# Fitting an antibody to a helical face of dihydroneopterin aldolase

A helical protein surface that mixes charged, polar and nonpolar side chains poses a difficult chemical problem. A binder must cover the nonpolar patches while replacing the hydrogen bonds that polar groups lose when water is displaced. Here the surface belonged to 7,8-dihydroneopterin aldolase from Sulfurivirga, and the binder was an antibody Fv.

Target sequence: MQAQTPMDRIFIEQLEVKCIIGILPWEKQVPQPLRFDIELLLPLRAAGEENDLSKTVDYAEVAQRIESLLSTPHELIETVAEKVCHALLSTYPAVQQVHLRVHKPAAVQAARSVGVEIWRGR

Starting design: VH: EVQLVESGGGVVQPGRSLRLSCAASEFTPDDYSEHWVRQAPGKGLEWVALISQHSGKKYYADSVKGRFTISRDNSKNTLYLQMNSLRAEDTAVYYCARYGYTLGVGSYYFDVWGQGTTVTVSS VL: EIVMTQSPAFMSATPGDKVNISCKASQDIIDFLNWYQQKPGEAAIFIIQEAEILQPGISPRFSGSGYGTDFTLTINNIESEDAAYYFCLQNLIHELTFGGGTKVEIK

Nothing was measured: all structures and outcomes were computed predictions. Residues were numbered sequentially along each chain, rather than by an antibody convention.

In the starting model, light-chain CDR-L1 and CDR-L3 lay against the target helix running through Lys83, His86 and Thr91, while CDR-L2 met target Thr72. Heavy-chain CDR-H3 contacted target Gln64, Ser68 and Ser71 on another helix. Each step mutated the best design so far, called the parent, and was compared with it.

## Step 1. Heavy-chain 52 and light-chain 92

Mutating heavy-chain serine 52 to aspartate and light-chain leucine 92 to glutamine had a strongly negative predicted effect. Ser52, in CDR-H2, had only grazed target Glu61. Leu92, in CDR-L3, had rested against target His86, Ala87 and Ser90, with its backbone hydrogen-bonded to target Arg65 and Thr91. The variant could not be placed reliably, and this step could not divide the blame between the mutations.

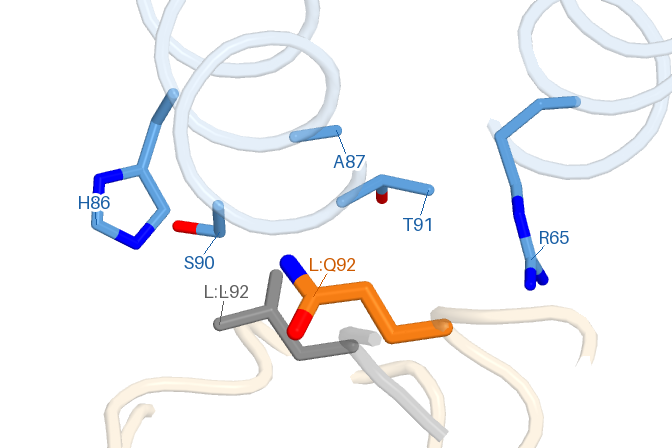
Light-chain leucine 92 (gray) to glutamine (orange), with target Arg65, His86, Ala87, Ser90 and Thr91 in blue. These views use one predicted model apiece and draw its polar contacts as dashes; the description keeps to bonds found in a majority of the models.

## Step 2. Light-chain 30

Light-chain isoleucine 30 to tyrosine ranked better. In CDR-L1, isoleucine had contacted target Lys83 and His86, and tyrosine kept both while reaching Glu82. The broad ring probably covered more of the helix, although light-chain Asp28 lost its packing against His86. This design became the parent.

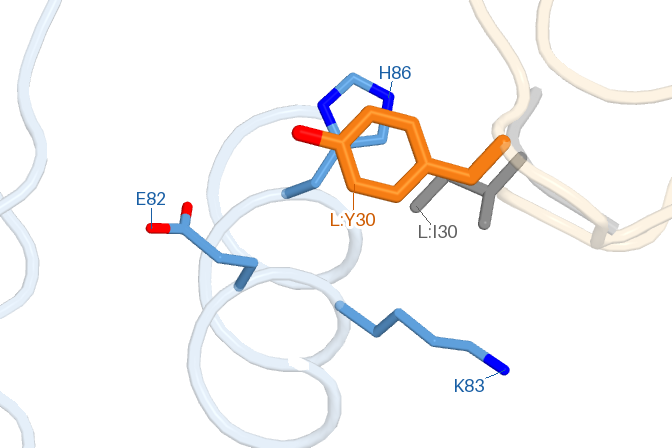
Light-chain isoleucine 30 to tyrosine, beside target Glu82, Lys83 and His86.

## Step 3. Light-chain 92

The mutation of light-chain leucine 92 to valine ranked far worse. No dependable pose emerged. Valine is also nonpolar, but it is shorter and branches next to the backbone, so it may have been unable to reproduce leucine's fit against target His86, Ala87 and Ser90.

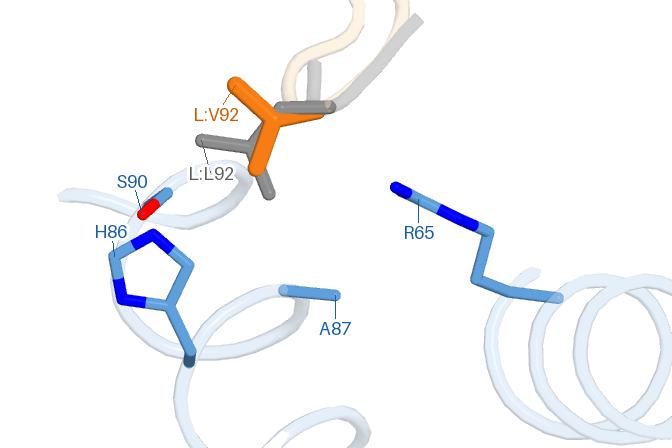
Light-chain leucine 92 to valine, with target Arg65, His86, Ala87 and Ser90.

## Step 4. Light-chain 30 and 94

Light-chain tyrosine 30 to valine, combined with light-chain histidine 94 to arginine, left the ranking about level. Valine gave up target Glu82, while light-chain Asp28 regained its packing against target His86. In CDR-L3, His94 had hydrogen-bonded to target Glu61 and lain against Thr91 and Tyr92; arginine exchanged these contacts for a salt bridge to Glu61. Gains and losses may have cancelled, and the parent was retained.

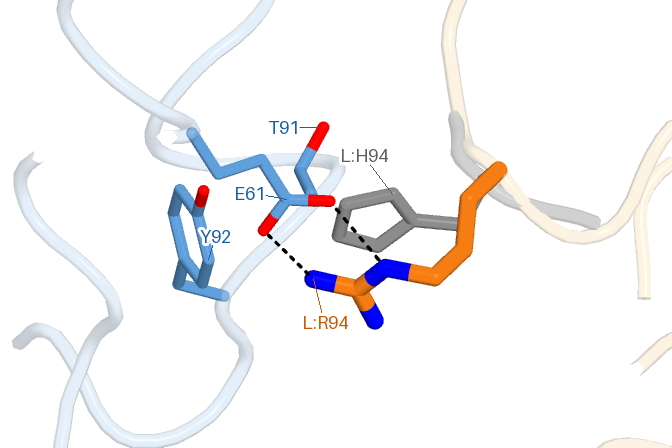
Light-chain histidine 94 to arginine, near target Glu61, Thr91 and Tyr92.

## Step 5. Heavy-chain 57

The predicted effect of heavy-chain lysine 57 to asparagine was positive. In the parent, this CDR-H2 lysine had hydrogen-bonded to the backbone of target Thr56. Asparagine bonded instead to target Asp58 and Glu61. A short, neutral amide apparently suited the geometry of these acidic groups better than a long, flexible cation. The mutation was carried forward.

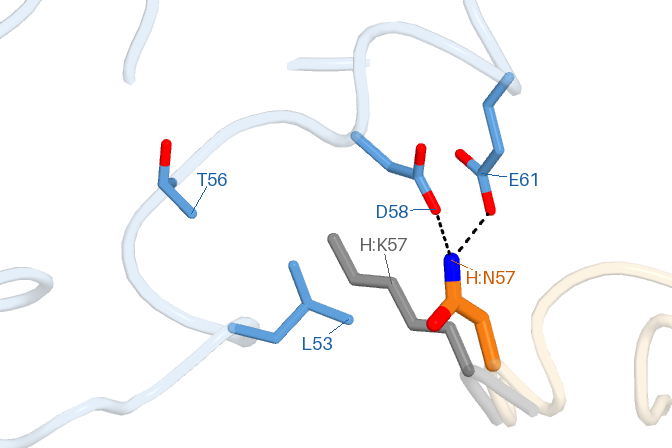
Heavy-chain lysine 57 to asparagine, with target Leu53, Thr56, Asp58 and Glu61.

## Step 6. Light-chain 92 and 93

Together, light-chain leucine 92 to serine and isoleucine 93 to threonine ranked far worse and yielded no reliable complex. The original pair had covered target His86, Ala87, Ser90 and Thr91. Smaller hydroxyl-bearing side chains plausibly offered too little nonpolar surface, though their separate effects were unresolved.

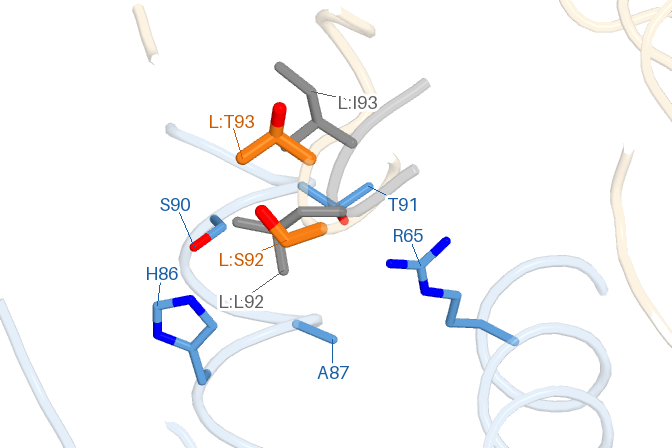
Light-chain leucine 92 to serine and isoleucine 93 to threonine, with target Arg65, His86, Ala87, Ser90 and Thr91.

## Step 7. Heavy-chain 54

Heavy-chain histidine 54 to arginine had an essentially neutral predicted effect and was not kept. This CDR-H2 histidine had only brushed target Ala60, and arginine made similarly faint contact with target Gln64 and Glu67. Little was evidently lost or gained.

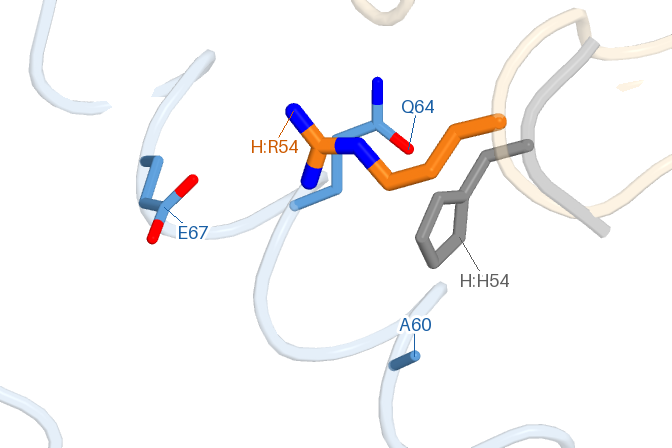
Heavy-chain histidine 54 to arginine, near target Ala60, Gln64 and Glu67.

## Step 8. Heavy-chain 57 and light-chain 92

A large negative effect was predicted for heavy-chain asparagine 57 to histidine with light-chain leucine 92 to tryptophan. The pair replaced both the amide that bonded to target Asp58 and Glu61 and the leucine beside target Ala87. Either ring might have fitted poorly, but the pose was too uncertain to tell.

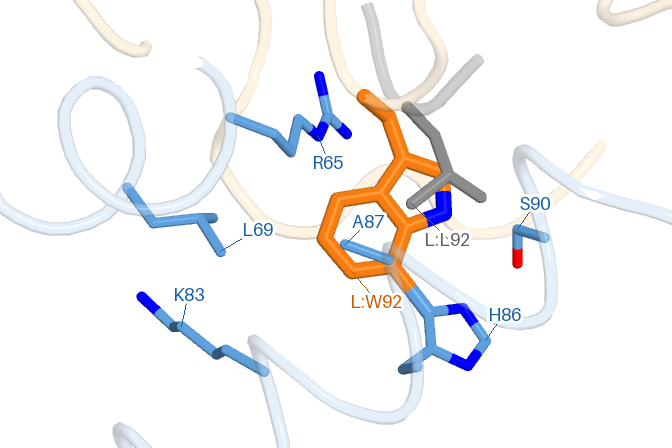
Light-chain leucine 92 to tryptophan, among target Arg65, Leu69, Lys83, His86, Ala87 and Ser90.

## Step 9. Light-chain 92

Light-chain leucine 92 to valine, now in the parent carrying heavy-chain Asn57, again ranked far worse. The complex remained uncertain, suggesting that the new heavy-chain hydrogen bonds could not compensate for a shortened side chain in CDR-L3.

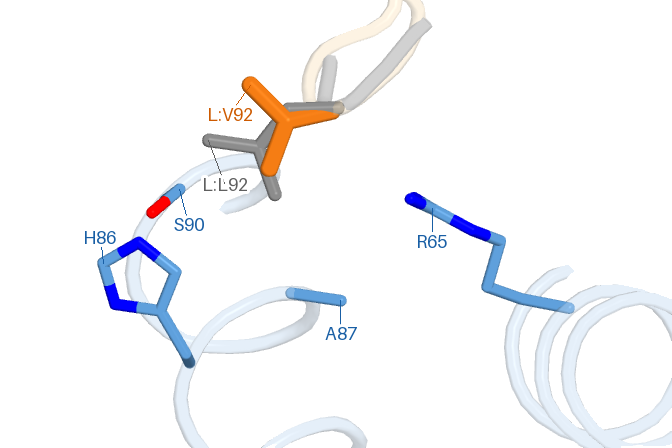
Light-chain leucine 92 to valine, laid onto the parent's pose beside target Arg65, His86, Ala87 and Ser90.

## Step 10. Light-chain 93

For light-chain isoleucine 93 to proline, the predicted effect was strongly negative. Isoleucine had nestled against target Ser90 and Thr91, which proline scarcely reached. Heavy-chain Asn57 and Tyr59 lost their hydrogen bonds to target Glu61, and light-chain Asp28 lost its backbone bond to target His86, although light-chain Tyr30 gained a bond there. Proline's constrained backbone may have altered the loop and shifted the wider interface.

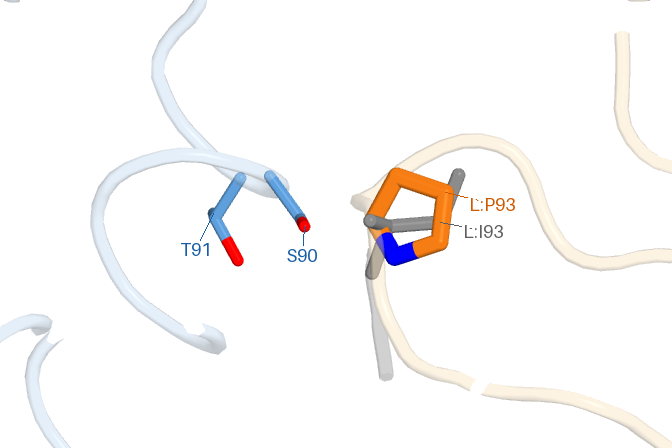
Light-chain isoleucine 93 to proline, beside target Ser90 and Thr91.

## Step 11. Heavy-chain 106 and light-chain 92

The design combining heavy-chain glycine 106 to isoleucine and light-chain leucine 92 to isoleucine ranked far worse, with no trustworthy placement. Gly106, in CDR-H3, had bonded through its backbone to target Ser71, an approach that a bulky side chain could obstruct. At light-chain 92, moving the branch point could have disturbed packing. Neither explanation was tested alone.

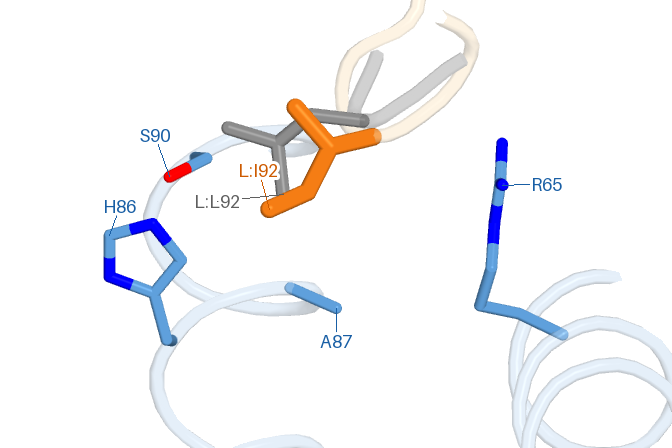
Light-chain leucine 92 to isoleucine, with target Arg65, His86, Ala87 and Ser90.

## Step 12. Light-chain 92

Changing light-chain leucine 92 to asparagine produced a large negative predicted effect, and the new contacts could not be assigned. Asparagine branches at the same atom as leucine but ends in a polar amide. A similar outline therefore seemed insufficient for the patch around target Ala87.

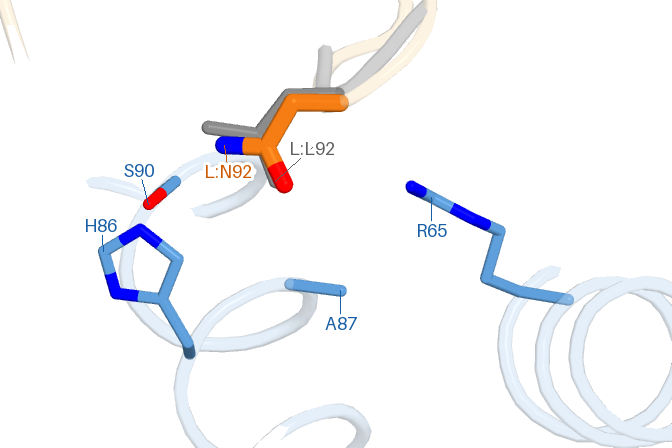
Light-chain leucine 92 to asparagine, overlaid on the parent's pose with target Arg65, His86, Ala87 and Ser90.

## Step 13. Light-chain 92

On its own, light-chain leucine 92 to tryptophan ranked far worse and gave no credible pose. The indole was probably too bulky for the space beside target His86, Ala87 and Ser90. This mutation was thus sufficient to account for step 8.

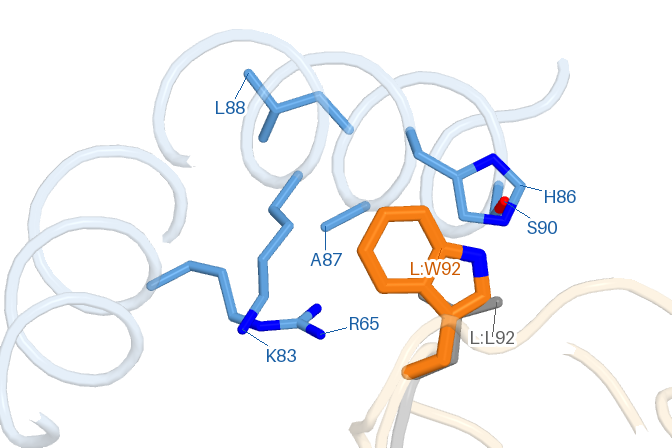
Light-chain leucine 92 to tryptophan, placed on the parent's pose near target Arg65, Lys83, His86, Ala87, Leu88 and Ser90.

## Step 14. Light-chain 92

The predicted effect of light-chain leucine 92 to glutamine alone was severely negative. As in step 1, the antibody had no well-defined position, so that result had not required the heavy-chain aspartate. A longer amide apparently replaced leucine's nonpolar contacts no better than a short one.

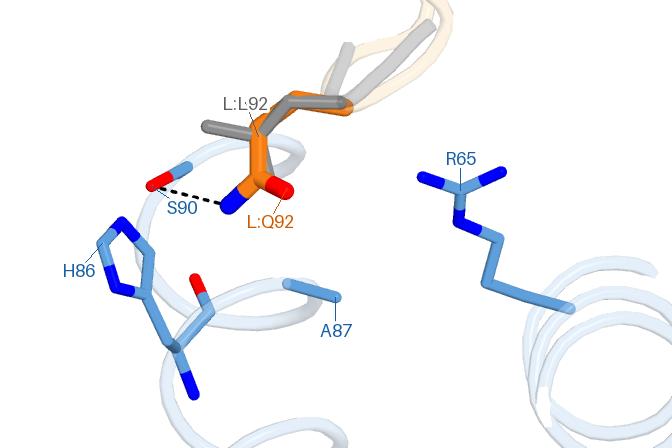
Light-chain leucine 92 to glutamine, beside target Arg65, His86, Ala87 and Ser90.

## Step 15. Heavy-chain 54 and light-chain 53

Heavy-chain histidine 54 to arginine with light-chain isoleucine 53 to tyrosine ranked better, and both were kept. Where histidine had merely skimmed target Ala60, arginine packed against it and formed a salt bridge with target Asp58. In CDR-L2, tyrosine preserved isoleucine's contact with target Thr72, extended over Pro73 and hydrogen-bonded to that proline's backbone.

Elsewhere, light-chain Gln49 gained a hydrogen bond to target Ser71, heavy-chain Asn57 and Tyr59 lost theirs to target Glu61, and light-chain Ile93 no longer packed against target Thr91. Because arginine alone had been neutral in step 7, the gain probably depended on the tyrosine, either directly or through cooperation with the arginine.

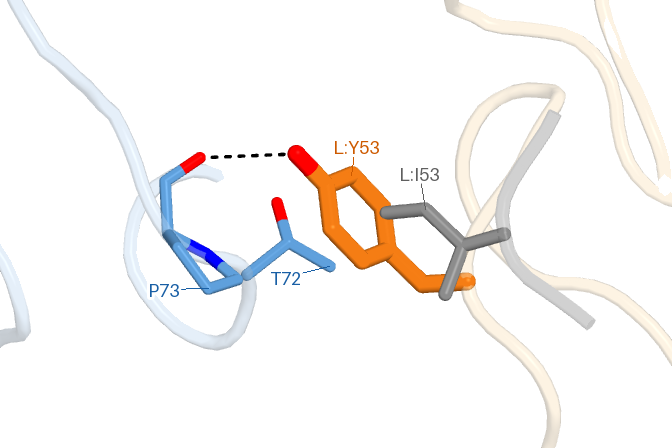
Light-chain isoleucine 53 to tyrosine, with target Thr72 and Pro73.

## The resulting design

The design from step 15 was the best overall and ranked far better than the start, with a confidently predicted interface. It carried heavy-chain Arg54 and Asn57 and light-chain Tyr30 and Tyr53.

Final design: VH: EVQLVESGGGVVQPGRSLRLSCAASEFTPDDYSEHWVRQAPGKGLEWVALISQRSGNKYYADSVKGRFTISRDNSKNTLYLQMNSLRAEDTAVYYCARYGYTLGVGSYYFDVWGQGTTVTVSS VL: EIVMTQSPAFMSATPGDKVNISCKASQDIYDFLNWYQQKPGEAAIFIIQEAEYLQPGISPRFSGSGYGTDFTLTINNIESEDAAYYFCLQNLIHELTFGGGTKVEIK

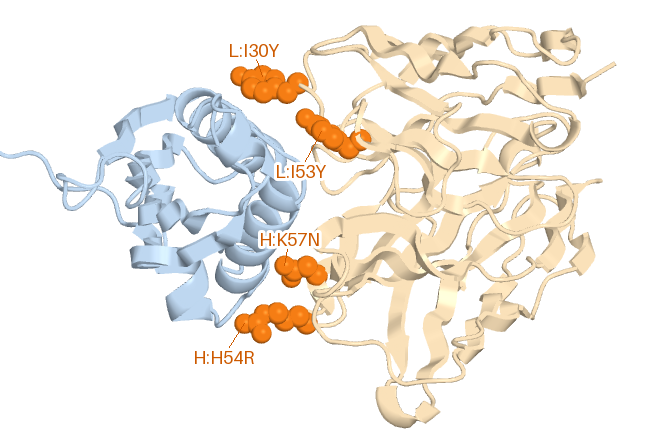
The final complex, with the target pale blue, the antibody pale orange and side chains differing from the start as orange spheres.

## What the predictions favored

Above all, the predictions favored leucine at light-chain 92, against target His86, Ala87 and Ser90, with backbone bonds to target Arg65 and Thr91. Its size, branching and nonpolar character all appeared to matter. Nearby, light-chain Ile93, His94 and Phe32 supplied further packing. Polar contacts persisted from light-chain Asp31 to target Lys83, light-chain Glu50 to target Thr72, and heavy-chain Gly106 and Tyr108 to target Ser71 and Gln64, respectively.

Gains came around this center. The predictions favored tyrosine at light-chain 30, over target Lys83 and His86, and tyrosine at light-chain 53, over target Thr72 and Pro73, the latter tested only with heavy-chain Arg54. Near the target's acidic Asp58 and Glu61, they preferred asparagine to lysine at heavy-chain 57, although its bond to Glu61 did not persist.

The clearest choices to avoid were proline at light-chain 93 and valine, asparagine, glutamine or tryptophan at light-chain 92. Serine and isoleucine at 92 were also suspect, but had been tried only alongside other mutations.